# Swaps on a minibinder for a B3/B4 tRNA-binding domain-containing protein

The target is a B3/B4 tRNA-binding domain-containing protein from Eubacteriales.

Target sequence: MDIRIDAAWKAACPGAALGCLFSRVKVETDCPDLQKEMEQSLEKIAGNLRRDEIVALPRIRDAREGYRAAGKDPHRYRSSCEAMLRRITSGKGLYRINNVVDCNNIVSVESGFSLGTYDTARLTGGVVWQIAPEGTRYPGIGKEEINVEFLPALRDGAGFFGNPSSDSTRAMIRPESQEVLLVIYSFGGADGLESALCRAEELFAIHCGAEEMRRRIIRNDG

Starting binder sequence: MRELRVRVKNVAEVKALIGQANIGIELEYDPETGIATLRVDPDEDPEAQPRAARLLEFLSEELAQ

This is the structural model for those sequences.
């Protein structure tokens, strides 16, 4: 599977970079060891971060600037990592989803990058990270359509399927998912992507029965 | 809709669906009655608040079956 960053998006956001991890996984919804690890991670974050400090975090700031460069108001379109950090610092915690997505979310809140994890059996051809055209929408959970126009979103041969704020249902992780692509969205260069990928590999190996892991970093060194 | 009160058999599944949607809905569960109270989070992004309300409507229809 080829993965690239669109030239127009690279020009608008020179720091655009992706950390990518391919893996076979075993999806489970009851994983007590992972629940304990998530609780420890969230307690550490809540003890060291106040809500009013979130927007000053370097990777959150990078994402906000990237959204603005793509034409989106970061006050109206919050990245998934920022949203999760707001919940954590408000004492609300994170919901448990499944082992794969929970690992995605741990890496996200620990690193400050927004992440998405996708079922590769539901993807067609290569993947491109680009500014979504005007009018772009895709289905979300609950039969709703999500407006993704002008967001920096991922598309494959069948269309757009994910972005740092919200993902379509097409490639979401399901109990039957076996092969996945974890994507780390960076708006501020490749620094920190190797470390975040190492953390993702560790969590996948321990909690997701991960096999055949491969990683790549896609960067704009412009 | 900004609030839904509903009896649920598997609250963990409802929480997982909300979490995967990544939408600001707060869920309080009473295990003695089996009733969950779901509310749209007032801190949710203005663009996401209508989506949260529609997700509650969807859950109201699905859980009534």
């Amino acid at each position: 599977m080829d993965i690239r960053i669109d030239a127009a998006w690279k020009a608008a956001c020179p720091g655009a970079a992706l950390g990518c991890l391919f893996s076979r996984v075993k999806v489970e919804t009851d994983c007590p060891d992972l629940q304990k690890e998530m609780e420890q991670s969230l307690e550490k974050i809540a003890g060291n971060l106040r809500r009013d400090e979130i927007v000053a975090l370097p990777r959150i700031r990078d994402a906000r600037e990237g959204y603005r460069a793509a034409g989106k108001d970061p006050h109206r379109y919050r990245s998934s990592c920022e949203a999760m950090l707001r919940r954590i610092t408000s004492g609300k915690g994170l919901y448990r989803i499944n082992n794969v997505v929970d690992c995605n979310n741990i890496v996200s809140v620990e690193s400050g990058f927004s992440l998405g994890t996708y079922d590769t059996a539901r993807l067609t051809g290569g993947v491109v990270w680009q500014i979504a055209p005007e009018g772009t929408r895709y289905p979300g959970i609950g039969k709703e359509e999500i407006n993704v126009e002008f967001l920096p979103a991922l598309r494959d041969g069948a269309g757009f399927f994910g972005n740092p704020s919200s993902d379509s249902t097409r490639a979401m992780i399901r109990p039957e998912s076996q092969e996945v692509l974890l994507v780390i969205y960076s708006f501020g260069g490749a620094d920190g992507l190797e470390s975040a990928l190492c953390r993702a590999e560790e969590l996948f190996a321990i909690h997701c029965g991960a096999e055949e892991m491969r990683r790549r970093i896609i960067r704009n060194d412009g | 809709m900004r609030e839904l009160r509903v009896r649920v058999k598997n609250v963990a599944e409802v929480k997982a669906l909300i979490g995967q949607a990544n939408i600001g809905i707060e869920l309080e569960y009473d295990p003695e009655t089996g009733i969950a109270t779901l509310r749209v989070d007032p801190d949710e992004d203005p663009e996401a608040q209508p989506r949260a309300a529609r997700l509650l409507e969807f859950l109201s229809e699905e859980l009534a079956q």

Every structure and outcome here is computed rather than measured: nobody has made or tested any of these binders, and all binding effects are predictions.

## 1. Glu26→Asp + Asp45→Lys

The starting design is the first running best. Its Glu26, on strand 2, forms a salt bridge with target Arg87 and packs against target Lys92. Its Asp45, in the loop before helix 2, packs against target Arg78 and pairs with it in a salt bridge. What happens when the first acid is shortened and the second is replaced by a base?

Prediction: the variant ranks far better and becomes the running best. Asp26 now forms salt bridges with both target Arg87 and Lys92, while Lys45 lies along target Arg76, Tyr77 and Arg78. The extra charge pairing at Asp26 may help. Lys45 sits among target arginines, so charge doesn't explain its part, and the two effects can't be separated.

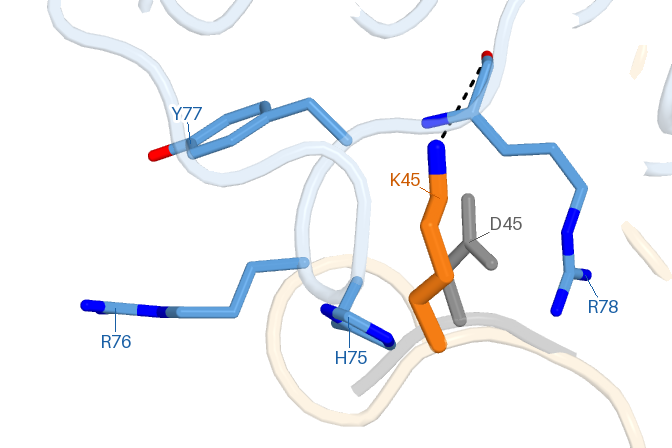
Close-up of Asp45→Lys, old side chain gray and new one orange, with target His75, Arg76, Tyr77 and Arg78 in blue. Dashes in these pictures mark polar contacts in a single prediction; the text follows the consensus of the predictions, so the two can differ.

## 2. Leu17→Trp + Ala21→Leu + Phe58→Asp

Leu17 and Ala21, on the binder's helix 1, both pack against target Ile141. Phe58, on helix 2, covers target Gly142 and Lys143. Can the helix 1 positions take more bulk while Phe58 gives way to an acid?

Prediction: this variant is predicted to weaken binding by a large margin, so the running best stays. Trp17 is left with only slight contact to target Ile141, despite its size. Leu21 still packs there, and Asp58 keeps target Lys143 but loses Gly142. A likely reason is that the larger side chains fit poorly against Ile141, though the loss of Phe58's aromatic surface could matter as much.

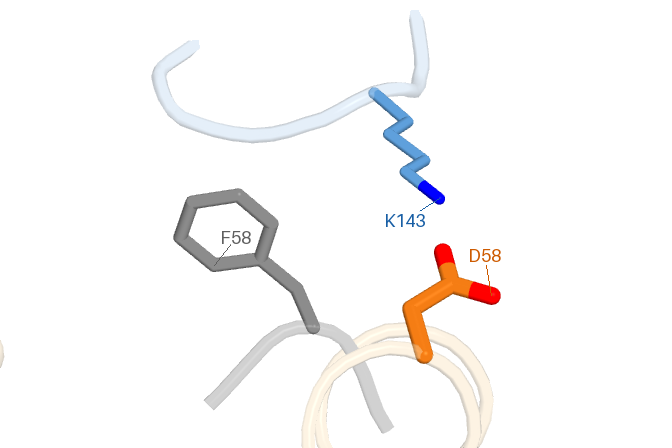
Close-up of Phe58→Asp, with target Lys143 drawn.

## 3. Gly19→Ala + Asn22→His

Gly19, on helix 1, makes only slight contact with target Tyr95 and Ile97. Asn22, in the loop that follows, uses its side chain to hydrogen-bond to the backbone of target Ser165. Does this turn accept a methyl group and an imidazole ring?

Prediction: the pair is predicted to be highly damaging, and the running best is unchanged. The model no longer places the binder reliably, so no new contacts can be read for either residue. Added bulk in a tight spot is one possible cause, but the contacts can't confirm it or say which swap is responsible.

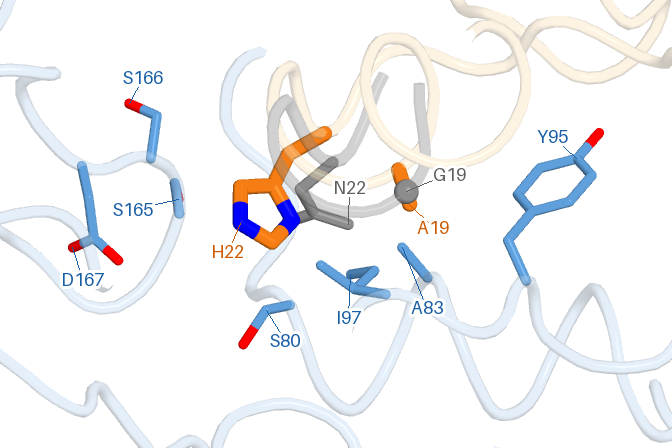
Close-up of Asn22→His and Gly19→Ala, with target Ser80, Ala83, Tyr95, Ile97, Ser165, Ser166 and Asp167 drawn.

## 4. Ile23→Trp + Lys45→Ser + Pro50→Glu

In the running best, neither Ile23, in the loop before strand 2, nor Pro50, on helix 2, has a steady contact with the target. Lys45 packs against target Arg76, Tyr77 and Arg78. What do a large aromatic, a small polar residue and an acid do in these places?

Prediction: the variant ranks better, a plain gain, and all three swaps are carried forward. Trp23 packs against target Ala83, Met84, Arg87, Leu94 and Tyr95, and its backbone hydrogen-bonds to Arg87. Ser45 packs on target Arg78, and its side chain hydrogen-bonds to the backbone of Arg76. Glu50 forms a salt bridge with Arg76. The broad aromatic surface and the new charge pair are plausible contributors, but no single swap can take the credit.

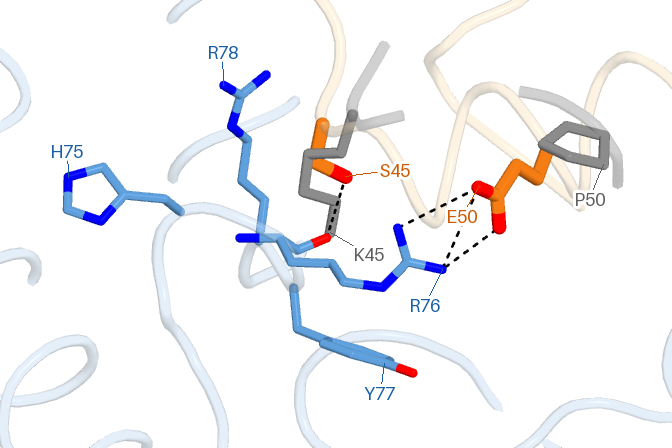
Close-up of Lys45→Ser and Pro50→Glu, with target His75, Arg76, Tyr77 and Arg78 drawn.

## 5. Ala16→Phe + Arg51→His + Arg54→Gln

Ala16, on helix 1, packs against target Ile97. On helix 2, Arg51 and Arg54 both form salt bridges with target Glu144, and Arg51 also packs on Ile146. Can the binder trade its two arginines for weaker partners while helix 1 gains a ring?

Prediction: the variant ranks far worse, so the running best holds. Phe16 still packs on target Ile97, His51 keeps only Ile146, and Gln54 touches Glu144 without a salt bridge. Losing both charge pairs with Glu144 is a reasonable explanation, although crowding by Phe16 can't be excluded.

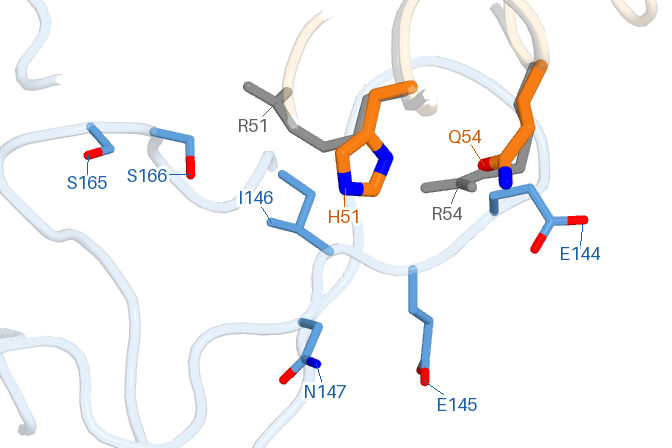
Close-up of Arg51→His and Arg54→Gln, with target Glu144, Glu145, Ile146, Asn147, Ser165 and Ser166 drawn.

## 6. Gln20→Tyr + Arg54→Ala

Gln20, on helix 1, packs against target Ile97 and Ile141. Arg54, on helix 2, has its salt bridge with target Glu144. Would a larger, aromatic residue at 20 make up for removing the charge at 54?

Prediction: the pair is predicted to be tolerated, ranking about level with the running best, which is kept. Tyr20 extends its packing to target Val101 and Met172, while Ala54 has no steady contact. The added packing may offset the lost salt bridge, or each swap may simply matter little.

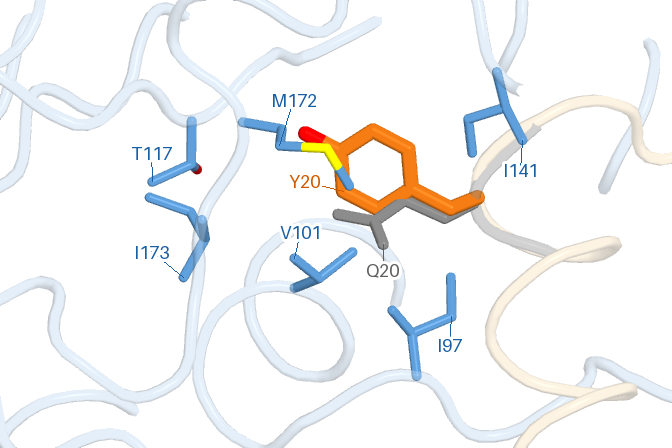
Close-up of Gln20→Tyr, with target Ile97, Val101, Thr117, Ile141, Met172 and Ile173 drawn.

## 7. Lys15→Arg + Ser45→Asp

Lys15, on helix 1, lies against target Tyr95. Ser45 packs on target Arg78, and its side chain hydrogen-bonds to the backbone of Arg76. What follows from exchanging one base for another and putting an acid back at 45?

Prediction: binding is predicted to be much weaker, and the running best stands. Arg15 still packs on target Tyr95, but Asp45 only grazes His75 and Arg76. The loss of Ser45's contacts is the more visible change, though Gln20 also loses its packing on target Ile97 and Ile141. The contacts don't show why an acid fares poorly near these arginines.

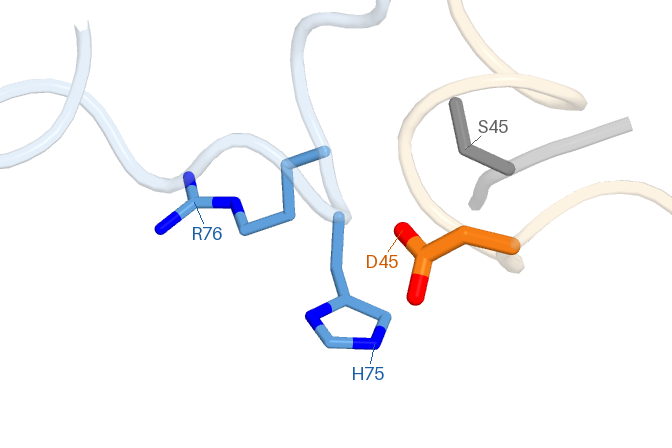
Close-up of Ser45→Asp, with target His75 and Arg76 drawn.

## 8. Leu27→His + Arg51→Lys

Leu27, on strand 2, packs against target Tyr95, and its backbone hydrogen-bonds to the same residue. Arg51 pairs with target Glu144 and packs on Ile146. Does a polar ring suit the strand, and is lysine an adequate stand-in for arginine?

Prediction: the variant ranks far worse and isn't adopted. His27 still packs on target Tyr95 but loses the backbone hydrogen bond. Lys51 keeps Ile146 but not the salt bridge with Glu144, even though it's positively charged. Lysine's different shape and length may leave that acid unpaired. Either swap could account for the drop.

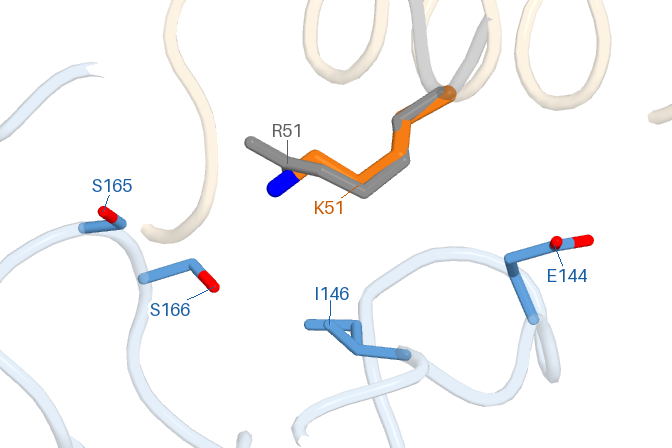
Close-up of Arg51→Lys, with target Glu144, Ile146, Ser165 and Ser166 drawn.

## 9. Ala21→Asp + Glu50→Asp + Leu55→Phe

Ala21, on helix 1, and Leu55, on helix 2, both pack on target Ile141. Glu50 forms its salt bridge with target Arg76. How does this patch respond to a buried charge, a shorter acid and a bulkier ring?

Prediction: the combination is predicted to be severely damaging, so the running best remains. Asp21 leaves target Ile141 for Ser166, Asp50 keeps its salt bridge, and Phe55 still packs on Ile141. An acid sits poorly beside a greasy isoleucine, which makes Asp21 a natural suspect, but the variant doesn't isolate it.

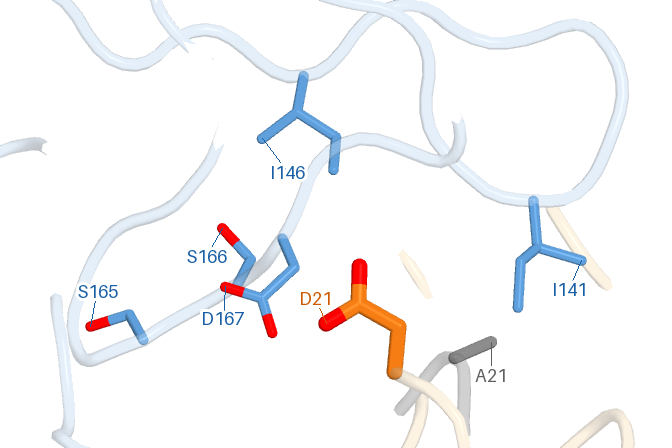
Close-up of Ala21→Asp, with target Ile141, Ile146, Ser165, Ser166 and Asp167 drawn.

## 10. Lys15→Arg + Glu44→Gln

Lys15 packs on target Tyr95. Glu44, in the loop before helix 2, packs on target Arg78 and forms a salt bridge with it. Is the negative charge at 44 needed when Arg15 is also present?

Prediction: the variant ranks about the same, and the running best is retained. Arg15 still packs on target Tyr95. Gln44 moves to target Ala83, packing there and hydrogen-bonding to its backbone through the side chain. That new polar contact may compensate for the lost charge pair.

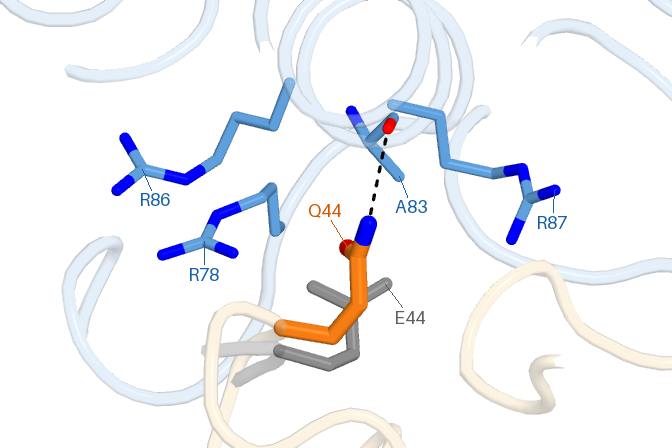
Close-up of Glu44→Gln, with target Arg78, Ala83, Arg86 and Arg87 drawn.

## 11. Glu44→Asp + Phe58→Asp

Glu44 has its packing and salt bridge with target Arg78, and Phe58 covers target Gly142 and Lys143. What do two aspartates do here?

Prediction: this variant is predicted to bind far worse, and the running best is unchanged. Asp44 keeps the salt bridge but not the packing. Asp58 packs on target Lys143 and hydrogen-bonds to its backbone, yet it also lies near Glu144, an acid like itself. That repulsion, together with the lost aromatic surface, may explain the result, though Asp44 could contribute.

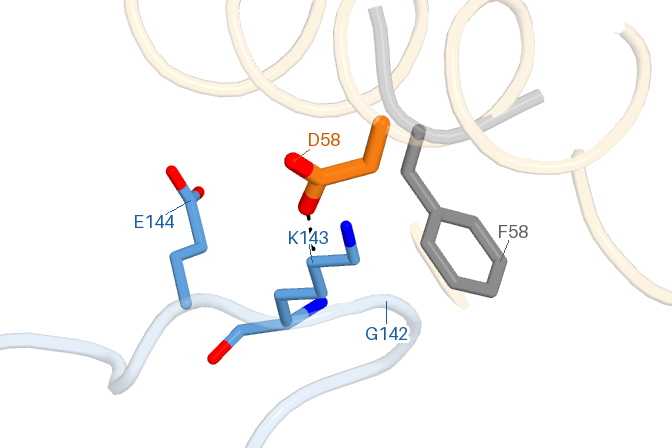
Close-up of Phe58→Asp, with target Gly142, Lys143 and Glu144 drawn.

## 12. Asp26→Gln + Glu47→Tyr

Asp26 pairs with target Arg87 and Lys92. Glu47, on helix 2, packs on target Arg76 and Tyr77, and also shares a backbone-to-backbone hydrogen bond with Arg76. Can neutral residues replace both acids?

Prediction: the variant ranks far worse and is set aside. Gln26 loses both salt bridges and only brushes target Tyr95. Tyr47 gains a good deal, packing on target Tyr77, Leu151, Ser165 and Ser166 and hydrogen-bonding to Ser166 and to the backbone of Asn147. More contact at 47 evidently doesn't rescue the pair, and the missing charge at 26 is the likelier reason.

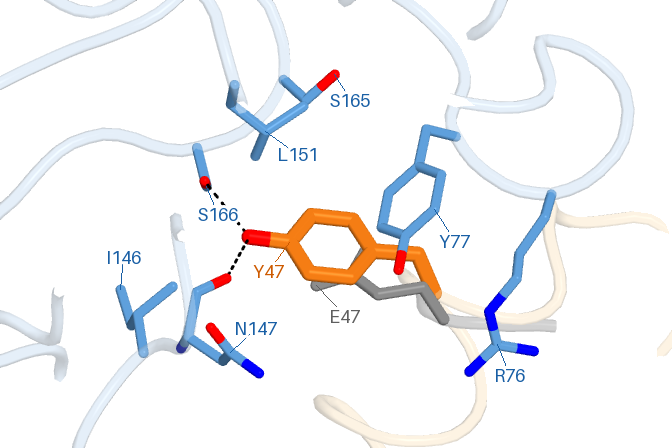
Close-up of Glu47→Tyr, with target Arg76, Tyr77, Ile146, Asn147, Leu151, Ser165 and Ser166 drawn.

## 13. Gln20→Phe + Glu44→Trp

Gln20 packs on target Ile97 and Ile141, while Glu44 engages target Arg78. Would aromatic rings serve at both positions?

Prediction: the swaps are predicted to be strongly damaging, leaving the running best in place. The model finds no dependable arrangement of the complex, so neither ring has contacts to interpret. Two large, nonpolar groups replacing polar ones may be too much, but the cause stays open.

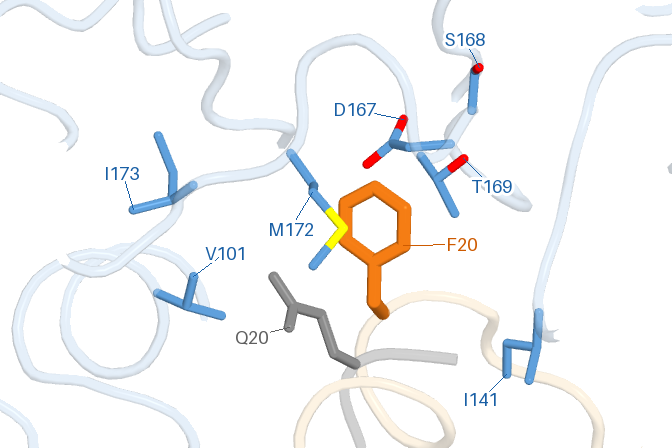
Close-up of Gln20→Phe, with target Val101, Ile141, Asp167, Ser168, Thr169, Met172 and Ile173 drawn.

## 14. Trp23→Tyr + Asp41→Asn + Glu50→Leu

Trp23 packs broadly around target Ala83, Met84, Arg87, Leu94 and Tyr95. Asp41, in a loop, forms a salt bridge with target Lys92, and Glu50 forms one with Arg76. What remains when the ring shrinks and both charges go?

Prediction: the variant ranks worse, a plain loss, and the running best is kept. Tyr23 and Leu50 have no steady contact with the target, while Asn41 still hydrogen-bonds to Lys92. The smaller ring and the lost charge pairs are all plausible causes.

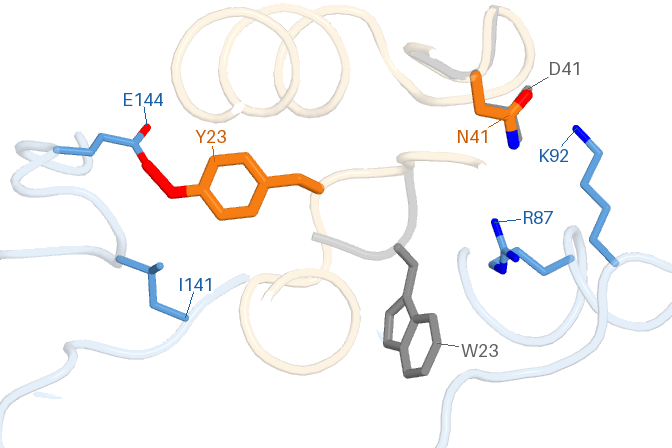
Close-up of Trp23→Tyr and Asp41→Asn, with target Arg87, Lys92, Ile141 and Glu144 drawn.

## 15. Asn10→Gly + Lys15→Arg + Gln20→Leu

Asn10, in a loop, has no steady contact with the target. Lys15 packs on target Tyr95, and Gln20 on Ile97 and Ile141. Does a nonpolar side chain suit position 20 in this setting?

Prediction: binding is predicted to weaken greatly, and the running best stands. Leu20 packs on target Ile141 and Met172 but gives up Ile97. Arg15 now lies near target Arg96, where like charges may repel. Gly10 still touches nothing, though glycine could loosen its loop. The swaps can't be told apart.

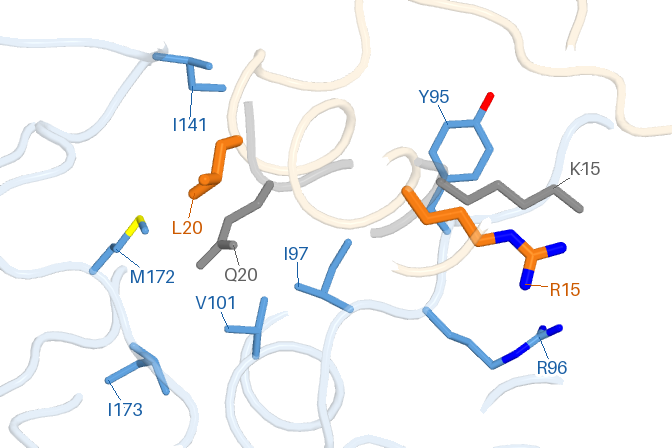
Close-up of Gln20→Leu and Lys15→Arg, with target Tyr95, Arg96, Ile97, Val101, Ile141, Met172 and Ile173 drawn.

## The overall best

The best design is the variant from section 4, which ranks far better than the start. It carries Ile23→Trp, Glu26→Asp, Asp45→Ser and Pro50→Glu.

Final binder sequence: MRELRVRVKNVAEVKALIGQANWGIDLEYDPETGIATLRVDPDESPEAQERAARLLEFLSEELAQ

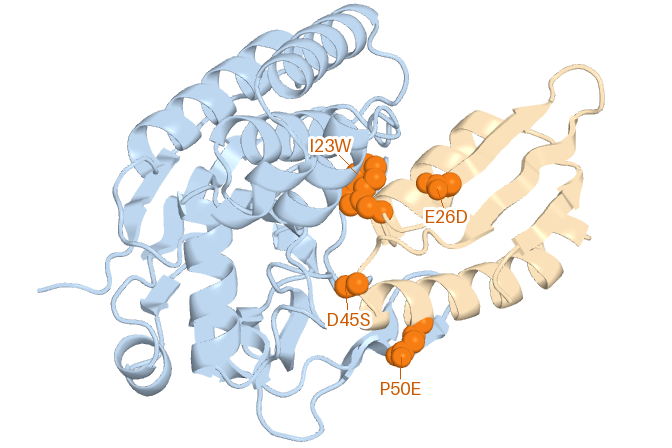
The whole final complex, target pale blue and binder pale orange, with the side chains that differ from the start as orange spheres.

## What this target wants from a binder

The predictions favor a compact, nonpolar helix 1 face against target Tyr95, Ile97 and Ile141. Small Ala16 and Ala21 and mid-sized Leu17 serve there; every variant that enlarged one of them, or charged Ala21, ranks far worse, always alongside other swaps. Position 20 accepts Gln and, in one pairing, Tyr, whereas variants with Phe or Leu fall, so some polarity seems prudent.

Around target Arg76, Arg78, Arg87 and Lys92, acids at 26, 41, 44 and 50 supply charge pairs. Asp26 looks valuable, while Gln44 is tolerated in one pairing. Acid isn't welcome everywhere: Ser45 is favored over Asp45. Trp23 offers broad aromatic packing that Tyr23 doesn't reproduce.

On helix 2, Arg51 suits target Glu144, and neither His nor Lys keeps its salt bridge. Arg54 seems more dispensable. Phe58 should stay aromatic, since both variants with Asp there rank far worse. These lessons carry the doubt of swaps made together, and only experiments can show whether any design binds.